Client: The target is holo-[acyl-carrier-protein] synthase from the Terrabacteria group, possibly just one domain of it: MLRTGVDIIEIERVRAAIDAHGERFLRRVYTEAELACCGDRVESLAARFAAKEAVAKALGIGVWREGVGWTDIEVLRNECGAPVLHLHGAAAALAAEQGLVTWSLSLSHHRTQAVAFVIAMGET

The starting binder is a nanobody: EVQLVESGGGLVQPGRSLTLSCAASGSTFFIYAMGWYRQAPGKQRELVAAINDSGTDYADSVKGRFTISRDNAKNSIYLQMNSLRPEDTALYYCAYNDIFDDGAYWGQGTQVTVSS

Predicted structure:
Amino acid sequence: MLRTGVDIIEIERVRAAIDAHGERFLRRVYTEAELACCGDRVESLAARFAAKEAVAKALGIGVWREGVGWTDIEVLRNECGAPVLHLHGAAAALAAEQGLVTWSLSLSHHRTQAVAFVIAMGET
Amino acid sequence: EVQLVESGGGLVQPGRSLTLSCAASGSTFFIYAMGWYRQAPGKQRELVAAINDSGTDYADSVKGRFTISRDNAKNSIYLQMNSLRPEDTALYYCAYNDIFDDGAYWGQGTQVTVSS
């Protein structure tokens, strides 16, 4: 089985959320480790927001999220700076139910938009 | 902070069509999804259709007959309901959610009645 997800977001949407709600927005959407990884770089945060949406699409999660939290989909970096996906909670449970065991994630951005693309694979 | 105005409900014969509209106003920037729920007498409220930047969802009972759409310039969503059946009779609620809450926020509802 092969699943994909892609999402594009305006960086300004994330900046506006941070400007309006600060730590409430950041703690709602990102883990401590994600925040440590990104610092105050809004483009990095926006790319991770897009990644969370892309993973949700690959899992077939509905528009209302249906019990999957934002931090259930965590995007960190390895020593080479490449994104590494960690699934928790309901997201991990859905991946296991679908037999999706291998995940590959790519992030990119320019001045106005961030994009995330994900592939998930498994035996079923 | 966000206000929802629904319209388009009414009485129609089976097999006919209706379009529901919902306009959102106020602090709409943080809405990440909008949609339609319905509640028939004696039944639980159920999702009919939802839309966000990433896509759409439909209840199985309405797939192929109903279409949700969005006009970002007007902060509005629409539900085109084709091939209406008596079992589609319900109070239809416009709904949204935002990034901060797990639940949906509801409008007042518009009644759709499908009968001969």

How does it sit?

Consultant: The structures and changes in binding described here are all predictions, with nothing measured. Numbering runs sequentially along each chain and follows no antibody scheme.

The nanobody surrounds W64, in a target loop, with A33, Y37, L47, A50, A95 and N97. In CDR2, N52 and D57 lie against target V63, D53 pairs with target R13, and S54 hydrogen-bonds to target D7 and E53. In CDR1, F29 and F30 rest along the target's R13 to H21 stretch. CDR3 places I99 and F100 around target F25 and pairs D102 with target R28.

Client: What does Y32→I in CDR1 do?

Consultant: It scores level with the start, which remains the template, meaning the best design so far. The tyrosine leans on target R65, whereas isoleucine meets target W70. Binder N52 gains a hydrogen bond to the target's V63 backbone, but links to target R13 and D7 are among the losses, so the effects may cancel.

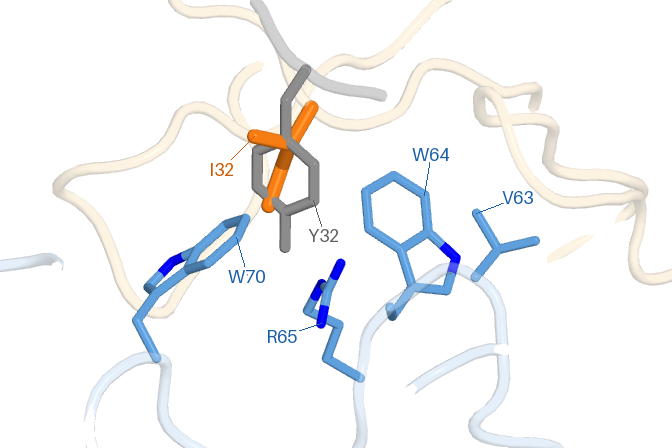
Y32→I, with the old side chain in gray, the new one in orange, and target V63, W64, R65 and W70 in blue. Throughout, dashed lines are the polar contacts of just the one model drawn; the text goes by what most predictions agree on, which may be fewer bonds.

Client: And N52→Q in CDR2?

Consultant: That underperforms in silico and is dropped. Asparagine fits against target V63, while the glutamine variant cannot be placed reliably. The longer side chain may not fit, though there are no new contacts to confirm that.

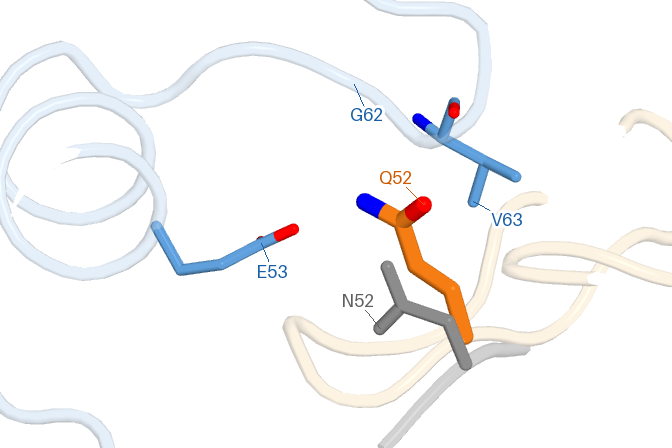
N52→Q with target E53, G62 and V63.

Client: What about A104→K in CDR3?

Consultant: It scores above the template and is carried forward. Alanine has no stable contact, but lysine lies along target W64 and forms a salt bridge with target E66. Its long hydrocarbon stem and positive tip plausibly suit an aromatic ring beside an acid. Binder N52 also gains a hydrogen bond to the target's V63 backbone.

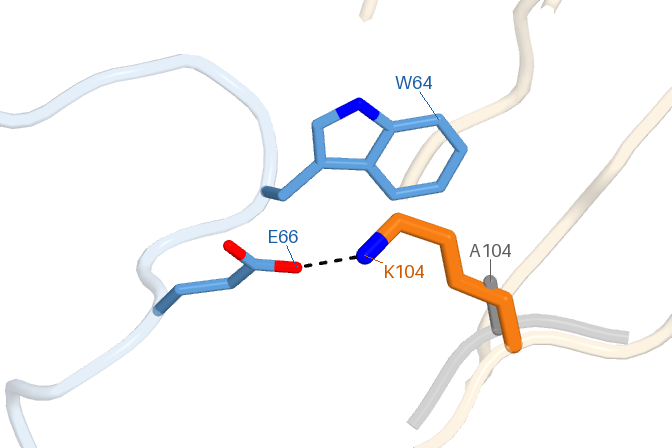
A104→K with target W64 and E66.

Client: With K104 in place, how does N52→D fare?

Consultant: It scores far below the template, so N52 stays. The asparagine hydrogen-bonds to the target's V63 backbone, and with aspartate no dependable binding arrangement emerges. Aspartate is similar in size but charged, and it lacks the amide's hydrogen-bond donor, which may explain the drop.

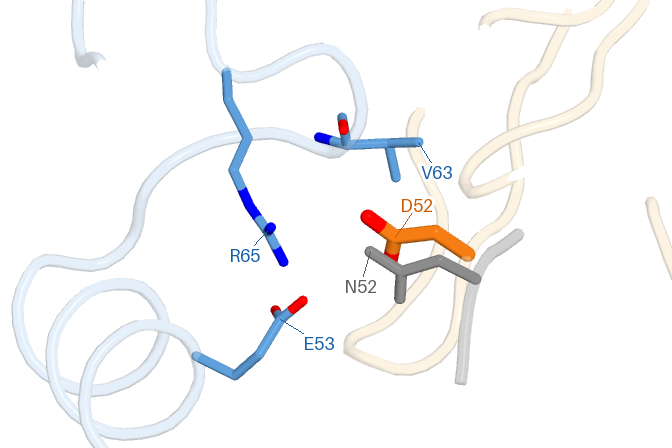
N52→D with target E53, V63 and R65.

Client: What happens with F30→Y in CDR1?

Consultant: The trial is about even, and the template stands. Phenylalanine touches target A17, A20 and H21, while the more polar tyrosine keeps only H21. Binder I99 meanwhile reaches target W70, perhaps making up the difference.

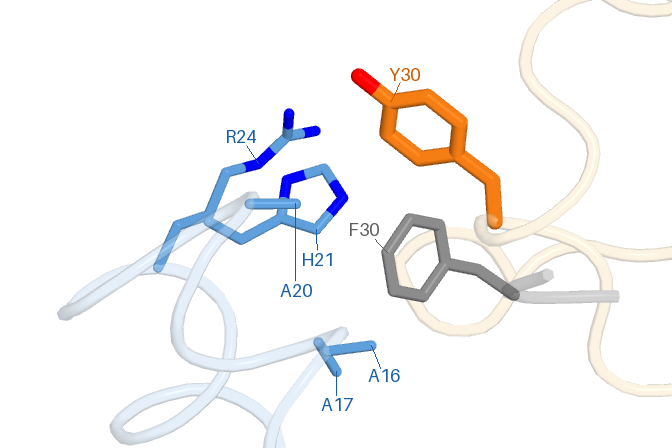
F30→Y with target A16, A17, A20, H21 and R24.

Client: And F30→G at the same position?

Consultant: Glycine outperforms the template in silico and is kept. The ring's contacts with target A17, A20 and H21 vanish, and glycine makes no lasting ones, but binder A95 now meets target W64 and binder I99 meets target W70. Since tyrosine also brings the W70 contact, that alone is an unlikely explanation. Less bulk or a freer backbone may let the nanobody seat better.

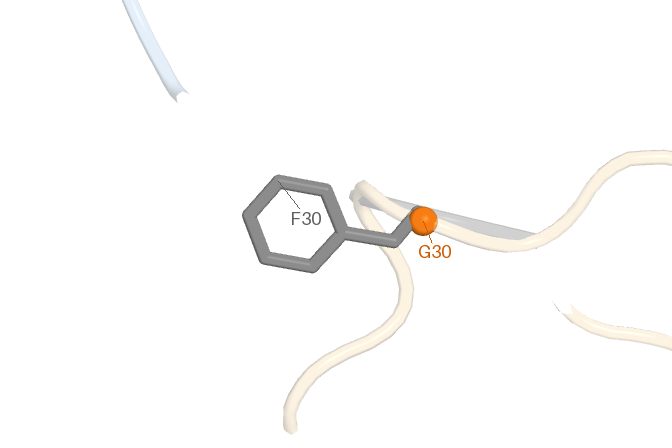
F30→G, with the old binder laid onto the new pose and no target residue near enough to draw.

Client: How about D53→E in the binder's CDR2?

Consultant: It scores below the template and is set aside. Both acids form a salt bridge with target R13, but only aspartate also nestles against it. Amid other shifts, binder Y32 loses its hydrogen bond to target E53, binder S54 gains one, and binder F29 leaves target A16 and A20. The extra length seems to preserve the charge pair while disturbing its surroundings.

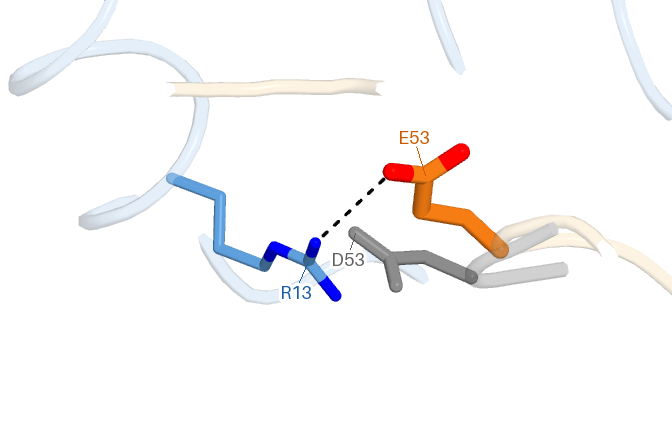
Binder D53→E with target R13.

Client: What does Y32→D give?

Consultant: It underperforms in silico, so tyrosine stays. In this template Y32 hydrogen-bonds to target E53 and lies against target E53, R65 and W70. Aspartate holds none of these, and new contacts from binder I31 to target F25 and F49 apparently do not compensate. A short acid probably suits this spot beside a glutamate less than tyrosine or the isoleucine tolerated earlier, both of which can reach W70.

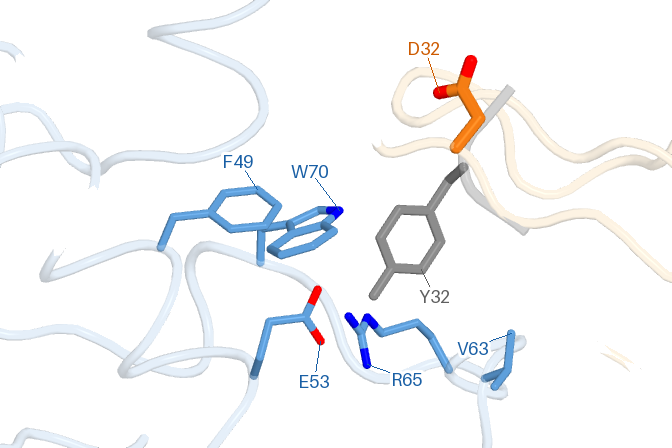
Y32→D with target F49, E53, V63, R65 and W70.

Client: How does N52→D do on the template that carries G30?

Consultant: Again it falls far below the template and is dropped. Asparagine has its hydrogen bond to the target's V63 backbone, while the aspartate variant has no trustworthy placement. Together with the glutamine result, this suggests that both the amide and its reach matter.

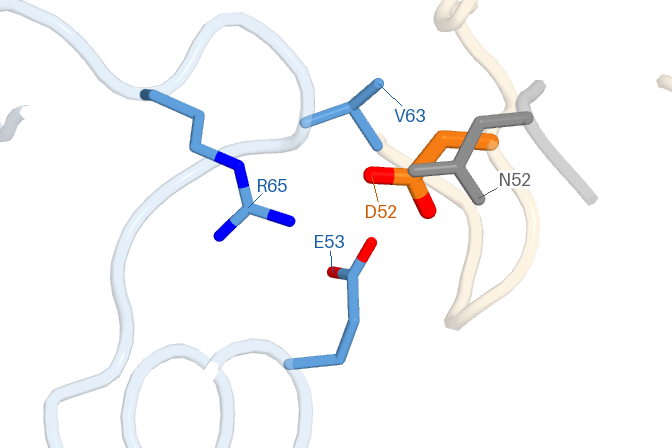
N52→D with target E53, V63 and R65.

Client: What about F29→Y in CDR1 together with F100→V in CDR3?

Consultant: The pair roughly ties with the template and is not adopted. Y29 gives up the phenylalanine's contacts with target A16, A20 and H21. The smaller V100 still touches target H21, R24 and F25 but not R28, which gains a hydrogen bond from the backbone of binder D101. Binder N52 and N97 lose their hydrogen bonds to the target loop. The contacts do not explain why these losses cost so little.

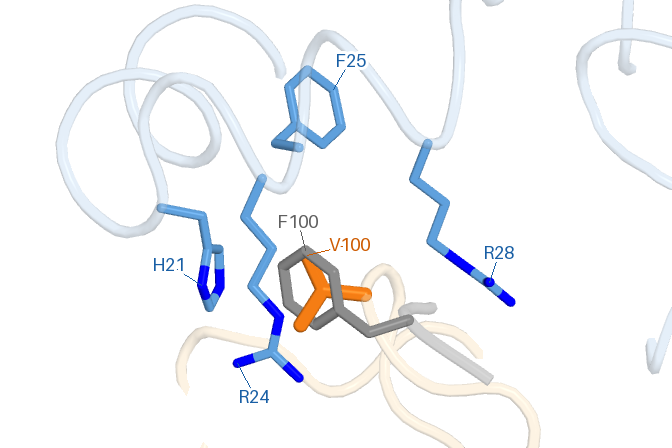
F100→V with target H21, R24, F25 and R28.

Client: And F29→S combined with I51→M in CDR2?

Consultant: Together they score above the template, and both are carried forward. Serine replaces the ring's contacts on target A16, A20 and H21 with a hydrogen bond to H21, whose side chain suits a hydroxyl partner. Binder position 51 only grazes target V63, before and after. Binder A33 also gains contact with target V63, and binder S54 with target E53. Serine looks the likelier contributor, but the trial does not separate the changes.

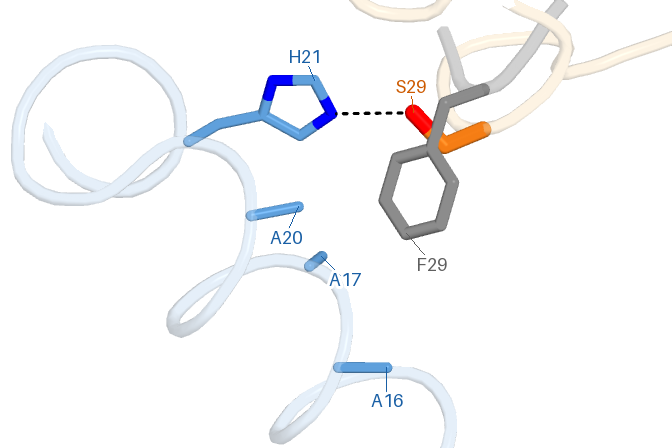
F29→S with target A16, A17, A20 and H21.

Client: What comes of M51→I alongside D102→N in CDR3?

Consultant: They score on a par with the template, which keeps M51 and D102. Position 51 stays at the fringe of target V63. The neutral N102 trades a salt bridge with target R28 for a hydrogen bond, so a polar partner may be enough there, unless the changes offset each other.

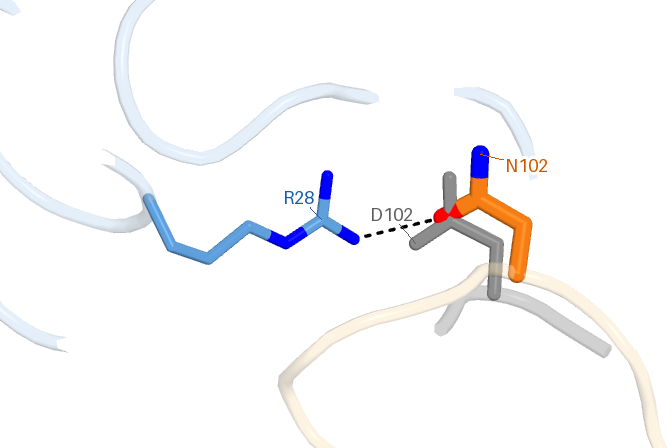
D102→N with target R28.

Client: How does F100→W fare?

Consultant: Tryptophan scores below the template and is not kept. It touches the same target residues as phenylalanine: H21, R24, F25 and R28. Elsewhere, binder N52 loses its hydrogen bond to target V63, I99 its contact with target F49, and K104 its salt bridge with target E66. The larger ring may nudge the whole nanobody out of position.

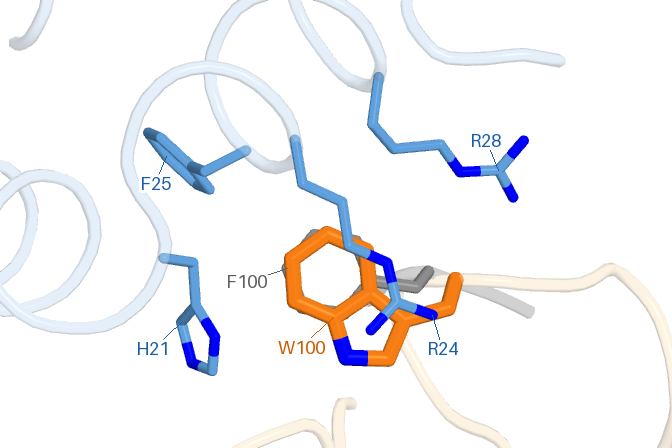
F100→W with target H21, R24, F25 and R28.

Client: What about Y32→D and N52→D together?

Consultant: They underperform by a wide margin in silico, and the template is unchanged. Y32 and N52 hydrogen-bond to target E53 and the target's V63 backbone respectively, whereas the variant's position is too uncertain to assign contacts. Each change is unfavorable alone, and added negative charge near target E53 may be a shared cause.

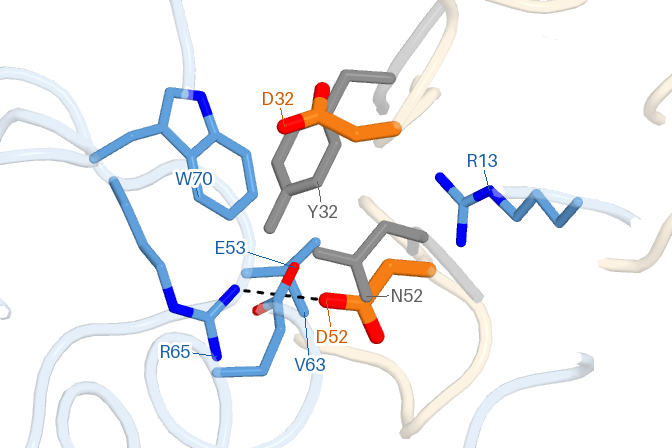
Y32→D and N52→D with target R13, E53, V63, R65 and W70.

Client: And T56→I in CDR2?

Consultant: It scores much the same, so T56 stays. Either residue only brushes target V63, which probably leaves the more hydrophobic isoleucine little surface to bury.

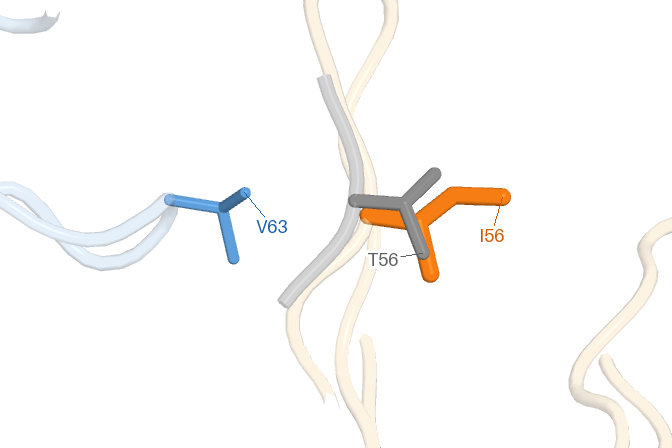
T56→I with target V63.

Client: What do D57→Y in CDR2 and D101→E in CDR3 do together?

Consultant: The pair scores far below the template and is dropped. Binder D57 sits against target G62 and V63 and hydrogen-bonds to the V63 backbone, while tyrosine keeps no stable contact. Binder position 101 remains marginal, skimming target R28 and now R24 too. Binder N52 and N97 also lose their hydrogen bonds to the target loop. Replacing the compact acid with a bulky ring is the likelier cause, though neither change is tested alone.

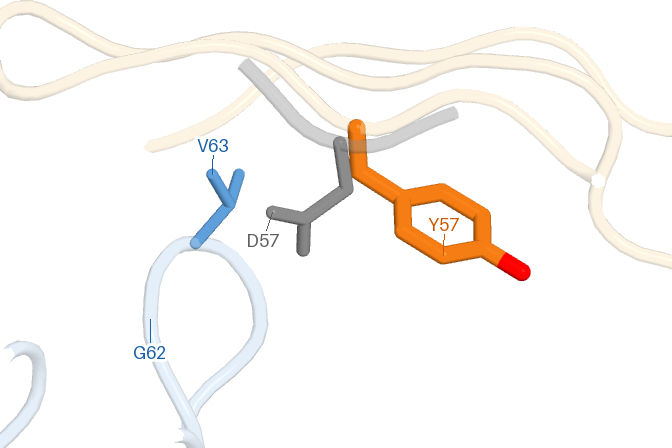
Binder D57→Y with target G62 and V63.

Client: Which design comes out best overall?

Consultant: The one carrying F29→S, F30→G, I51→M and A104→K. It scores far above the start, and its interface is predicted with confidence.

Its sequence is: EVQLVESGGGLVQPGRSLTLSCAASGSTSGIYAMGWYRQAPGKQRELVAAMNDSGTDYADSVKGRFTISRDNAKNSIYLQMNSLRPEDTALYYCAYNDIFDDGKYWGQGTQVTVSS

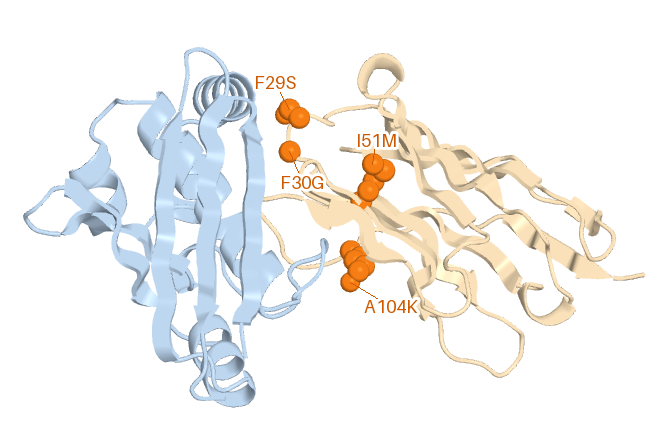
The whole final complex, with the target in pale blue, the binder in pale orange, and side chains that differ from the start as orange spheres.

Client: So what does this target want from a binder?

Consultant: The predictions favor a close hold on the target loop from G62 to E66. Binder A33, Y37, A50 and N97 surround target W64, and a long, positive side chain at 104 spans that ring and target E66. Short polar residues, N52 and D57, hydrogen-bond to the target's V63 backbone.

Beyond that loop, they favor tyrosine at binder position 32, reaching target E53 and W70, and the shorter acid at 53 against target R13, with S54 bonding to target D7 and K57. Hydrophobic I99 and F100 cover the patch around target F25, and an acid or perhaps an amide at 102 meets target R28. Small residues do well in CDR1: glycine at 30 and, less certainly, serine at 29.

They argue against aspartate at binder positions 32 and 52, longer side chains at 52 and 53, tryptophan at 100 and probably a large ring at 57. Positions 51 and 56 lie at the edge of the interface and appear to offer little.